Nanobody variants against the polynucleotide kinase PNKP phosphatase domain-containing protein

Target sequence: MNTLLPAAVLVDIDGTLAARVTDRSPYDWHRVGEDAPVAAVVTVVRALHAAGHRIVVVSGRDDECRRQTESWLTHHLDVPYDELLMRRARDNRRDAVVKRELYKRHIRDRYDVQFVLDDRDQVVRMWRELGLVCFQVAPGNF

Starting nanobody, numbered sequentially along the chain: QVQLQESGGGLVQAGGSLRLSCAASGNTISDKLMGWYRQAPGKEREFVAAIFPDGYTDYADSVKGRFTISRDNAKNTVYLQMNSLKPEDTAVYYCASFKDGYWGQGTQVTVSS

Structure prediction before any mutation:
């Protein structure tokens, strides 16, 4: 634990903070604003922020939908998160590969990560391989 | 460390107006997502308005057309102009600085019928 870095929690969006509730495909990036918040996860993240943790949002969503995602977070998460880290447009690598890269480039040397909230099996395994505690919030065999 | 100080709250009759201010110190806010949230007694905190670094603004449906968020970079301050106030707008209003991860202390707005 590095006490010089701020304590933070990493939080995934799709299948963690947000659930699809309309007929949108998971790749209809322009329609991500239609998603519903997962109340239990939002409640936990609000409590973590109130306890002094920085919130870093790490998403496999294509950054073409950054504005829509930011708007969704301001409407539904209602905590002032530190970062929204996203997949670059047209980066088609597996979610675990993308999120591992985002961690190494933007998180590892800036935050003392306490744990991660995520749902997808491949990504949960990746977080644990990095030595991080990961709470898998929903079934994620996909 | 950023400090956020809200002001401008008070008691106002329905149909009236108030302008809230959120003065930031410790860091500039010109490149940050800034927001206003509110919490009425016994209710969850809810989103009111946000202003993005590029000047884009977003509003909760319940306040669209009545509230306007703006930013004065020279004063390092975010404003919420609240017009056509209704009793259901009564709440403590909080300013938020996103990249810094911080809430202000809040300012009370009370709208009498």
């Amino acid at each position: 634990m590095n006490t010089l870095l701020p304590a933070a929690v990493l939080v995934d969006i799709d299948g963690t903070l947000a659930a699809r509730v309309t007929d949108r495909s998971p790749y209809d990036w322009h329609r991500v604003g239609e998603d519903a918040p997962v109340a239990a996860v939002v409640t936990v993240v609000r409590a973590l922020h109130a306890a002094g943790h920085r919130i870093v949002v790490v998403s496999g969503r294509d950054d073409e939908c950054r504005r829509q995602t930011e708007s969704w977070l301001t409407h539904h998460l209602d905590v002032p998160y530190d970062e929204l880290l996203m997949r670059r447009a047209r980066d088609n690598r597996r979610d675990a590969v993308v999120k591992r890269e985002l961690y190494k480039r933007h998180i590892r040397d800036r935050y003392d990560v306490q744990f991660v909230l995520d749902d997808r099996d491949q990504v949960v395994r990746m977080w644990r391989e990095l030595g991080l505690v990961c709470f898998q919030v929903a079934p994620g065999n996909f | 460390q950023v400090q956020l100080q809200e002001s401008g709250g008070g008691l106002v009759q329905a149909g009236g107006s108030l302008r809230l201010s959120c003065a930031a110190s410790g860091n500039t806010i010109s490149d940050k997502l800034m927001g206003w949230y509110r919490q009425a007694p016994g209710k969850e905190r809810e989103f009111v308005a946000a202003i993005f670094p590029d000047g884009y603004t977003d509003y909760a449906d319940s306040v669209k057309g009545r509230f306007t968020i703006s930013r004065d970079n020279a004063k390092n301050t975010v404003y919420l102009q609240m017009n056509s106030l209704k009793p259901e707008d009564t709440a403590v209003y909080y300013c938020a600085s996103f990249k810094d991860g911080y809430w202000g202390q809040g300012t009370q707005v009370t709208v009498s019928s």

All structures and outcomes here are predicted by computation, and none has been checked by experiment.

The binder's CDR2 residue F52 rests against target R67 and E70, and its neighbor D54 forms a salt bridge with R67. If we swap in F52Y/D54Y, does the binder hold onto the target any differently?

Prediction: Yes, it loses much of its hold, and the starting design remains the current lead. No reliable bound arrangement emerges. Removing the negative charge opposite R67 is a plausible cause, though the swaps are not tested separately.

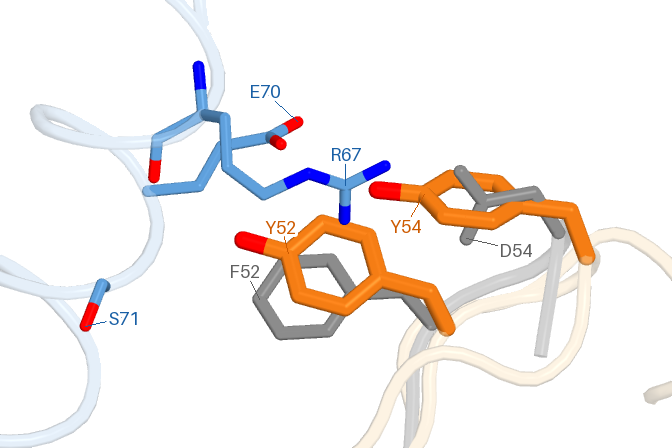
F52Y/D54Y overlaid on the earlier pose beside R67, E70 and S71, with old side chains gray, new ones orange and target residues blue. Dashes in these pictures mark polar contacts in a single prediction; the discussion ignores those that don't recur across predictions.

Binder D58, in CDR2, hydrogen-bonds to target S71 and H75. Binder K99, in CDR3, pairs with target E83 but also lies near the positive R110. Could D58N/K99R boost affinity?

Prediction: No, it likely reduces binding sharply, and both swaps are dropped. The binder cannot be placed with confidence. Neutral asparagine may accept hydrogen bonds less well than aspartate, or the larger arginine may fit poorly.

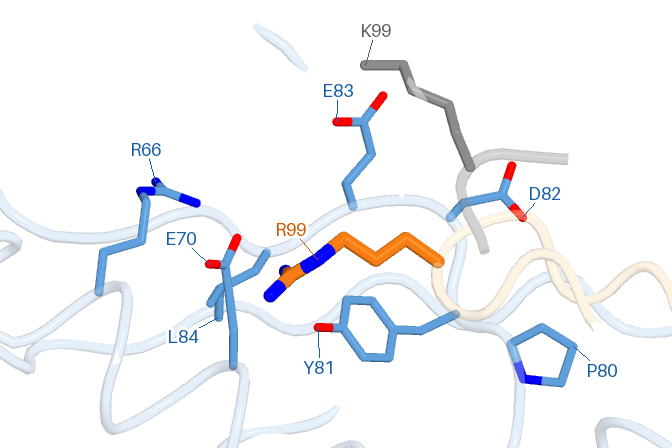
K99R overlaid on the earlier pose, near target residues including Y81, D82 and E83.

Binder Y102, at the end of CDR3, only grazes target P80. Does Y102S favor or disfavor binding?

Prediction: It favors binding, and this variant becomes the current lead. Serine also just grazes P80, while binder K99 no longer sits near the like charge of target R110. Shedding the bulky ring may let CDR3 settle more comfortably.

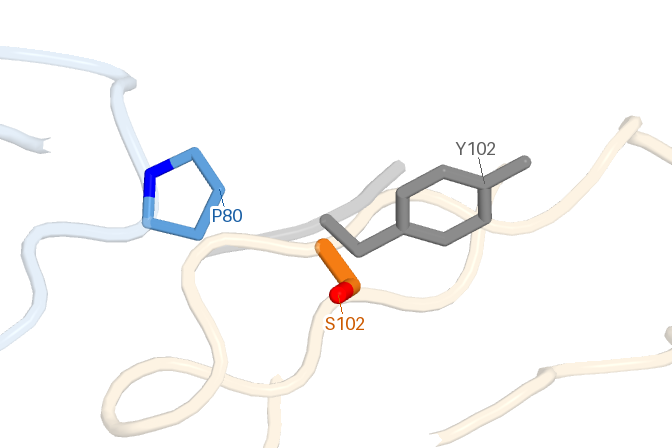
Y102S beside target P80.

Binder S102 now has that marginal contact with target P80. How does S102P affect recognition of the target?

Prediction: Recognition suffers badly, so serine stays. The model finds no dependable way to dock the variant. Since this side chain contributes little contact, the likely problem is the backbone, which proline restricts and deprives of an amide hydrogen.

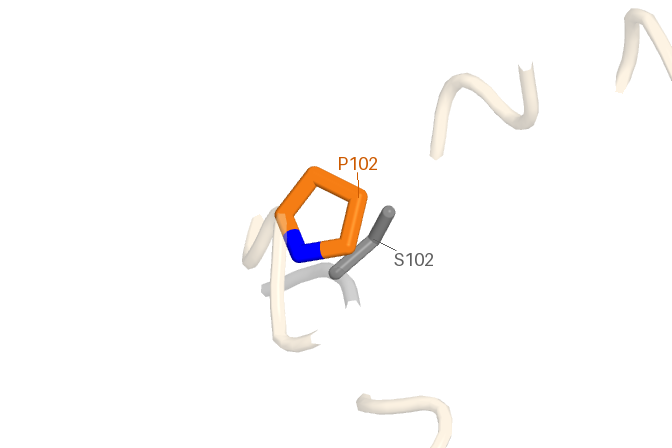
S102P overlaid on the earlier pose, with no target residue close enough to draw.

Binder Y59, in CDR2, brushes target H75, and binder D100, in CDR3, brushes target R54 and D82. Is Y59I/D100L an upgrade?

Prediction: No, a large downgrade, and the lead is unchanged. I59 has no persistent contact, L100 only skims D82, and the binder's framework R45 loses a hydrogen bond to the backbone of target D78. These modest changes do not readily explain so large a drop.

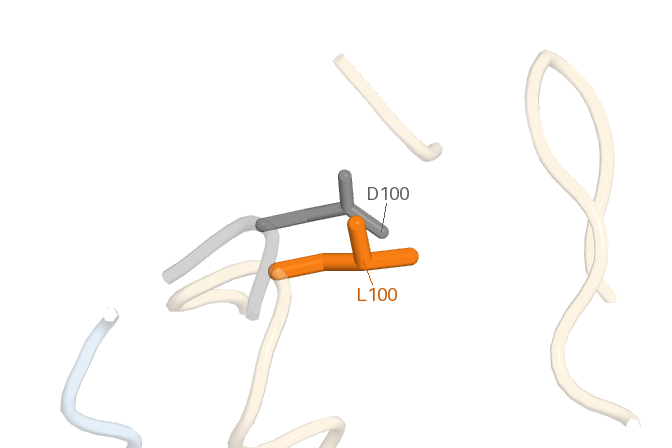
D100L, with no target residue close enough to draw.

Binder D54 pairs with target R67, while binder A96, at the base of CDR3, lies against target P80. Does swapping in D54E/A96G change the binder's hold?

Prediction: Yes, the hold is far weaker, and neither swap is kept. No convincing complex forms in the model. Glutamate preserves the charge but lengthens the side chain, while glycine removes the methyl group against P80 and may loosen the loop. Either could contribute.

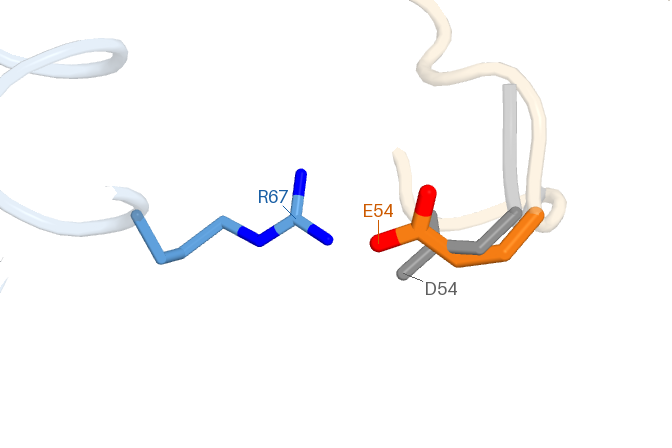
D54E overlaid on the earlier pose beside target R67.

In the current lead, binder F52 lies against target R67 and E70, and binder K99 has only light contact with target Y81, D82 and E83. Could F52Y/K99G boost affinity?

Prediction: Yes, it likely boosts binding, and this variant takes the lead. Y52 keeps the ring's packing and adds a hydrogen bond to the backbone of target S71. G99 forms a backbone-to-backbone hydrogen bond with target Y81. These gains may outweigh the loss of the bond between binder R45 and target D78. Tyrosine's presence here also points to D54Y as the likelier problem in the first variant.

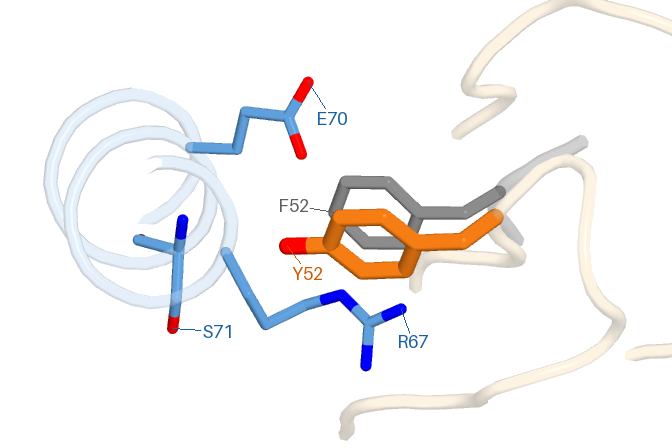
F52Y beside target R67, E70 and S71.

Binder Y52 now contacts target R67, E70 and S71, and binder D54 still pairs with R67. Does Y52F/D54E favor or disfavor binding?

Prediction: It disfavors binding, so the lead keeps Y52 and D54. F52 touches only E70, having lost the R67 packing and the S71 bond, while E54 maintains the salt bridge. The missing hydroxyl is a likely factor, although glutamate's extra length could also disturb the fit.

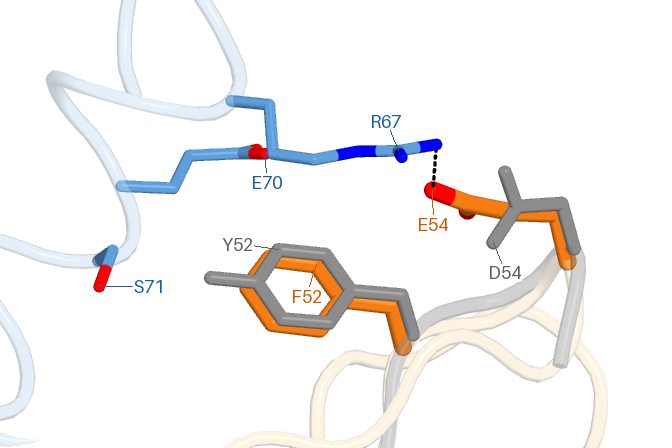
Y52F/D54E beside target R67, E70 and S71.

Binder G99 bonds through its backbone to target Y81. What does G99K do to recognition?

Prediction: Recognition suffers, and glycine stays. Lysine retains the Y81 bond, but two other hydrogen bonds disappear: binder Y52 to the backbone of target S71, and binder G101 to the backbone of target P80. This single swap shows that glycine contributes to the lead's modelled advantage, perhaps by letting the whole binder seat better.

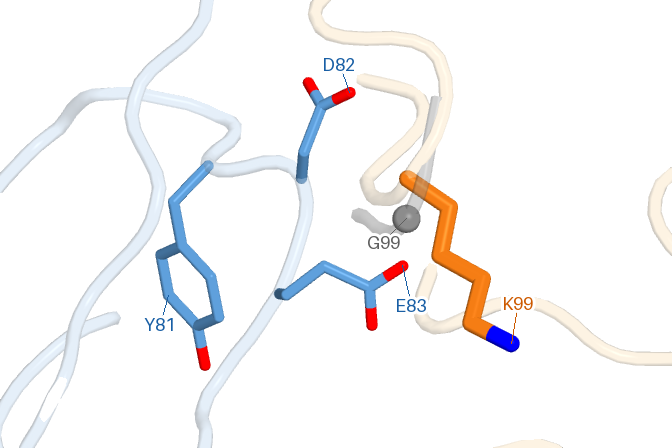
G99K beside target Y81, D82 and E83.

In the binder's CDR3, D100 sits at the fringe of target D82, and S102 at the fringe of target P80. Is D100H/S102V an upgrade?

Prediction: Yes, an upgrade, and it becomes the current lead. Both contacts remain faint, and the backbone bond between binder G101 and target P80 is lost, so the contacts do not explain the gain. Removing a negative charge near D82 may help, although leucine did so too in a variant that fared poorly. Valine might instead steady the loop's end; neither swap can be credited alone.

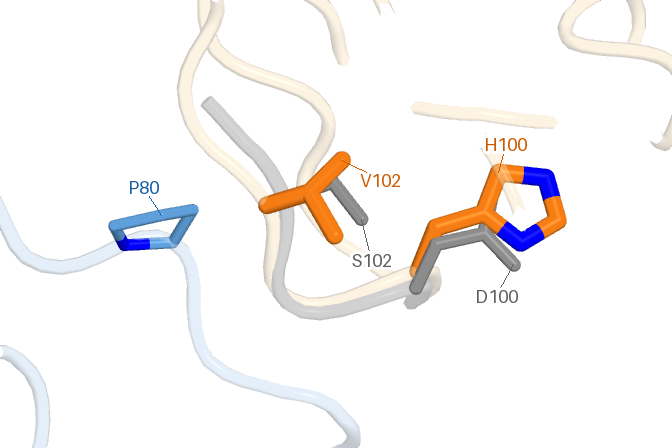
D100H/S102V with target P80.

Two binder glycines make hydrogen bonds through their backbones, G99 to target Y81 and G101 to target H49. If we swap in G99Y/G101I, does the hold change?

Prediction: Yes, the binder loses much of its hold, and both glycines stay. Its position on the target becomes uncertain. Bulky side chains may crowd this close approach or prevent backbone angles that glycine adopts easily.

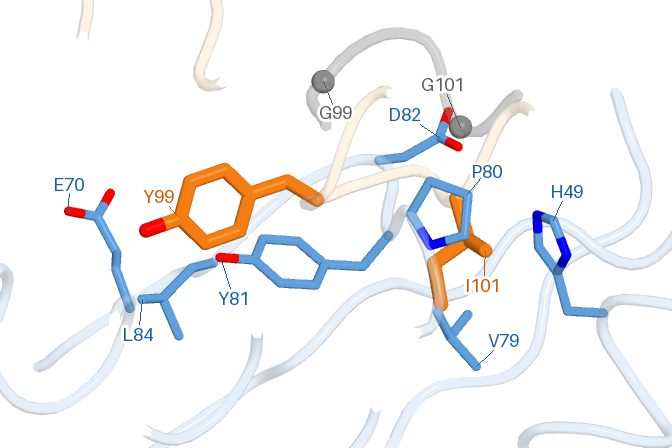
G99Y/G101I overlaid on the earlier pose, near target residues including H49, P80 and Y81.

Binder D58 hydrogen-bonds to target S71 and H75, and binder G99 to the backbone of target Y81. Could D58G/G99N boost affinity?

Prediction: No, binding likely falls steeply, and the lead stands. No trustworthy binding mode is found. Glycine at 58 cannot make aspartate's side-chain bonds, and asparagine at 99 may constrain the loop, but their effects cannot be separated here.

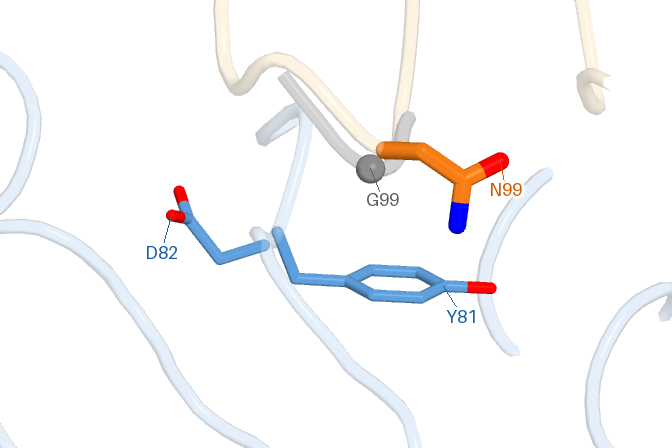
G99N beside target Y81 and D82.

Binder Y52 lies across target R67 and E70 and bonds to S71, while binder D54 offsets the charge of R67. Does Y52E/D54Q favor or disfavor binding?

Prediction: It strongly disfavors binding, and is discarded. E52 brings a negative charge close to target E70, and Q54 makes no lasting contact. Repulsion, lost ring packing and the missing salt bridge probably all count against it.

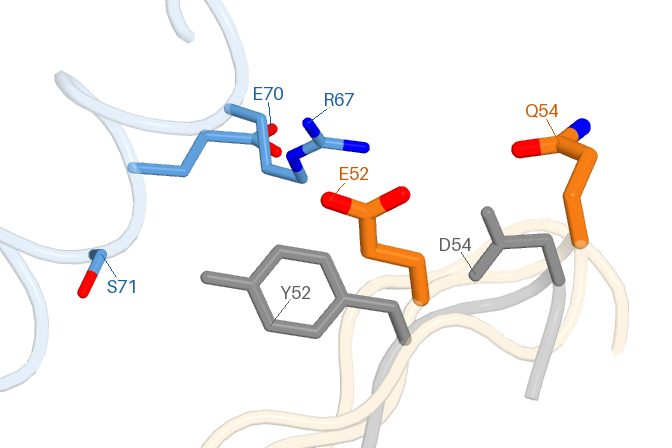
Y52E/D54Q beside target R67, E70 and S71.

Binder D58 reaches target S71 and H75, a turn apart on the same helix. How does D58G alone affect recognition?

Prediction: Recognition suffers greatly, so aspartate is retained. G58 has no consistent contact with the target. This swap is enough by itself to cause a large predicted loss, suggesting that aspartate's hydrogen bonds anchor the binder to the helix.

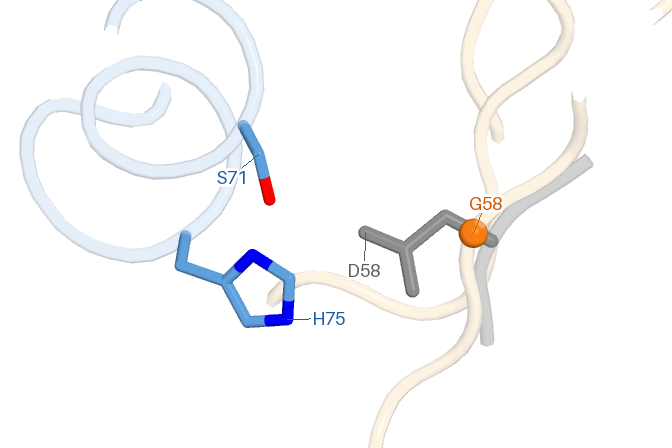
D58G beside target S71 and H75.

The backbones of binder G99 and G101 engage target Y81 and H49, respectively. Is G99D/G101T an upgrade?

Prediction: No, a severe downgrade, and the lead is kept. The model cannot settle on a bound orientation. Aspartate may be repelled by nearby target D82 and E83, and branched threonine may hinder the turn. Given the other variants at these positions, giving up glycine could itself be the difficulty.

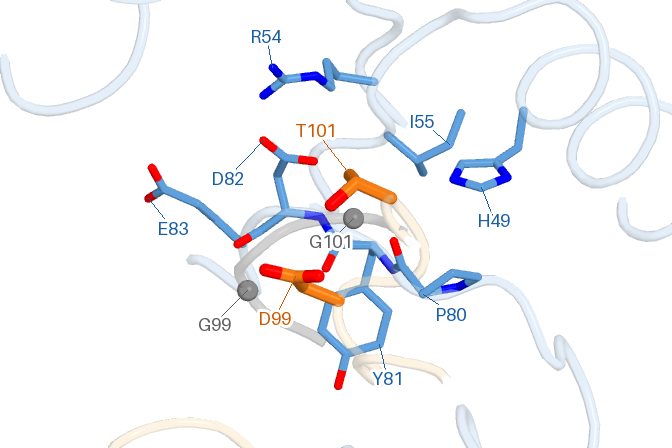
G99D/G101T overlaid on the earlier pose, near target residues including H49, Y81, D82 and E83.

The best design overall carries F52Y/K99G/D100H/Y102V relative to the start. It is predicted to bind far better than the starting nanobody, with a confidently modelled interface.

Final sequence: QVQLQESGGGLVQAGGSLRLSCAASGNTISDKLMGWYRQAPGKEREFVAAIYPDGYTDYADSVKGRFTISRDNAKNTVYLQMNSLKPEDTAVYYCASFGHGVWGQGTQVTVSS

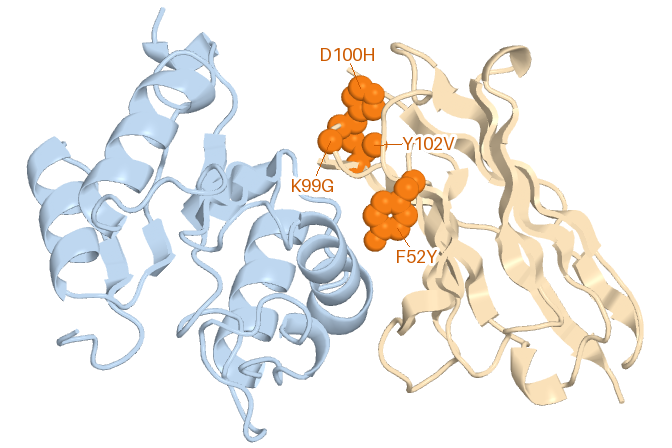
The final complex, with the target pale blue, the binder pale orange and side chains that differ from the start as orange spheres.

Along the target helix from R67 to H75, the predictions favor aromatic packing joined to well-placed polar groups. Binder Y52 covers R67 and E70 and bonds to S71, D54 pairs with R67, and D58 bonds to S71 and H75. Binder Y56 adds packing against R67, and L33, Y37 and F47 meet T74, though these were never varied.

At the target loop from D78 to D82, the predictions favor nonpolar packing and a close backbone approach. Binder A96, F98 and W103 surround P80, while G99 bonds to Y81 and G101 to the nearby target H49. Histidine at binder position 100 and valine at 102 do well together despite little direct contact.

The predictions argue against removing the binder's acidic groups at 54 or 58, placing a negative charge at 52 beside target E70, adding side chains at 99 or 101, and putting proline at 102. Of these, only D58G, G99K and S102P were tested alone, so the other cautions rest on paired swaps.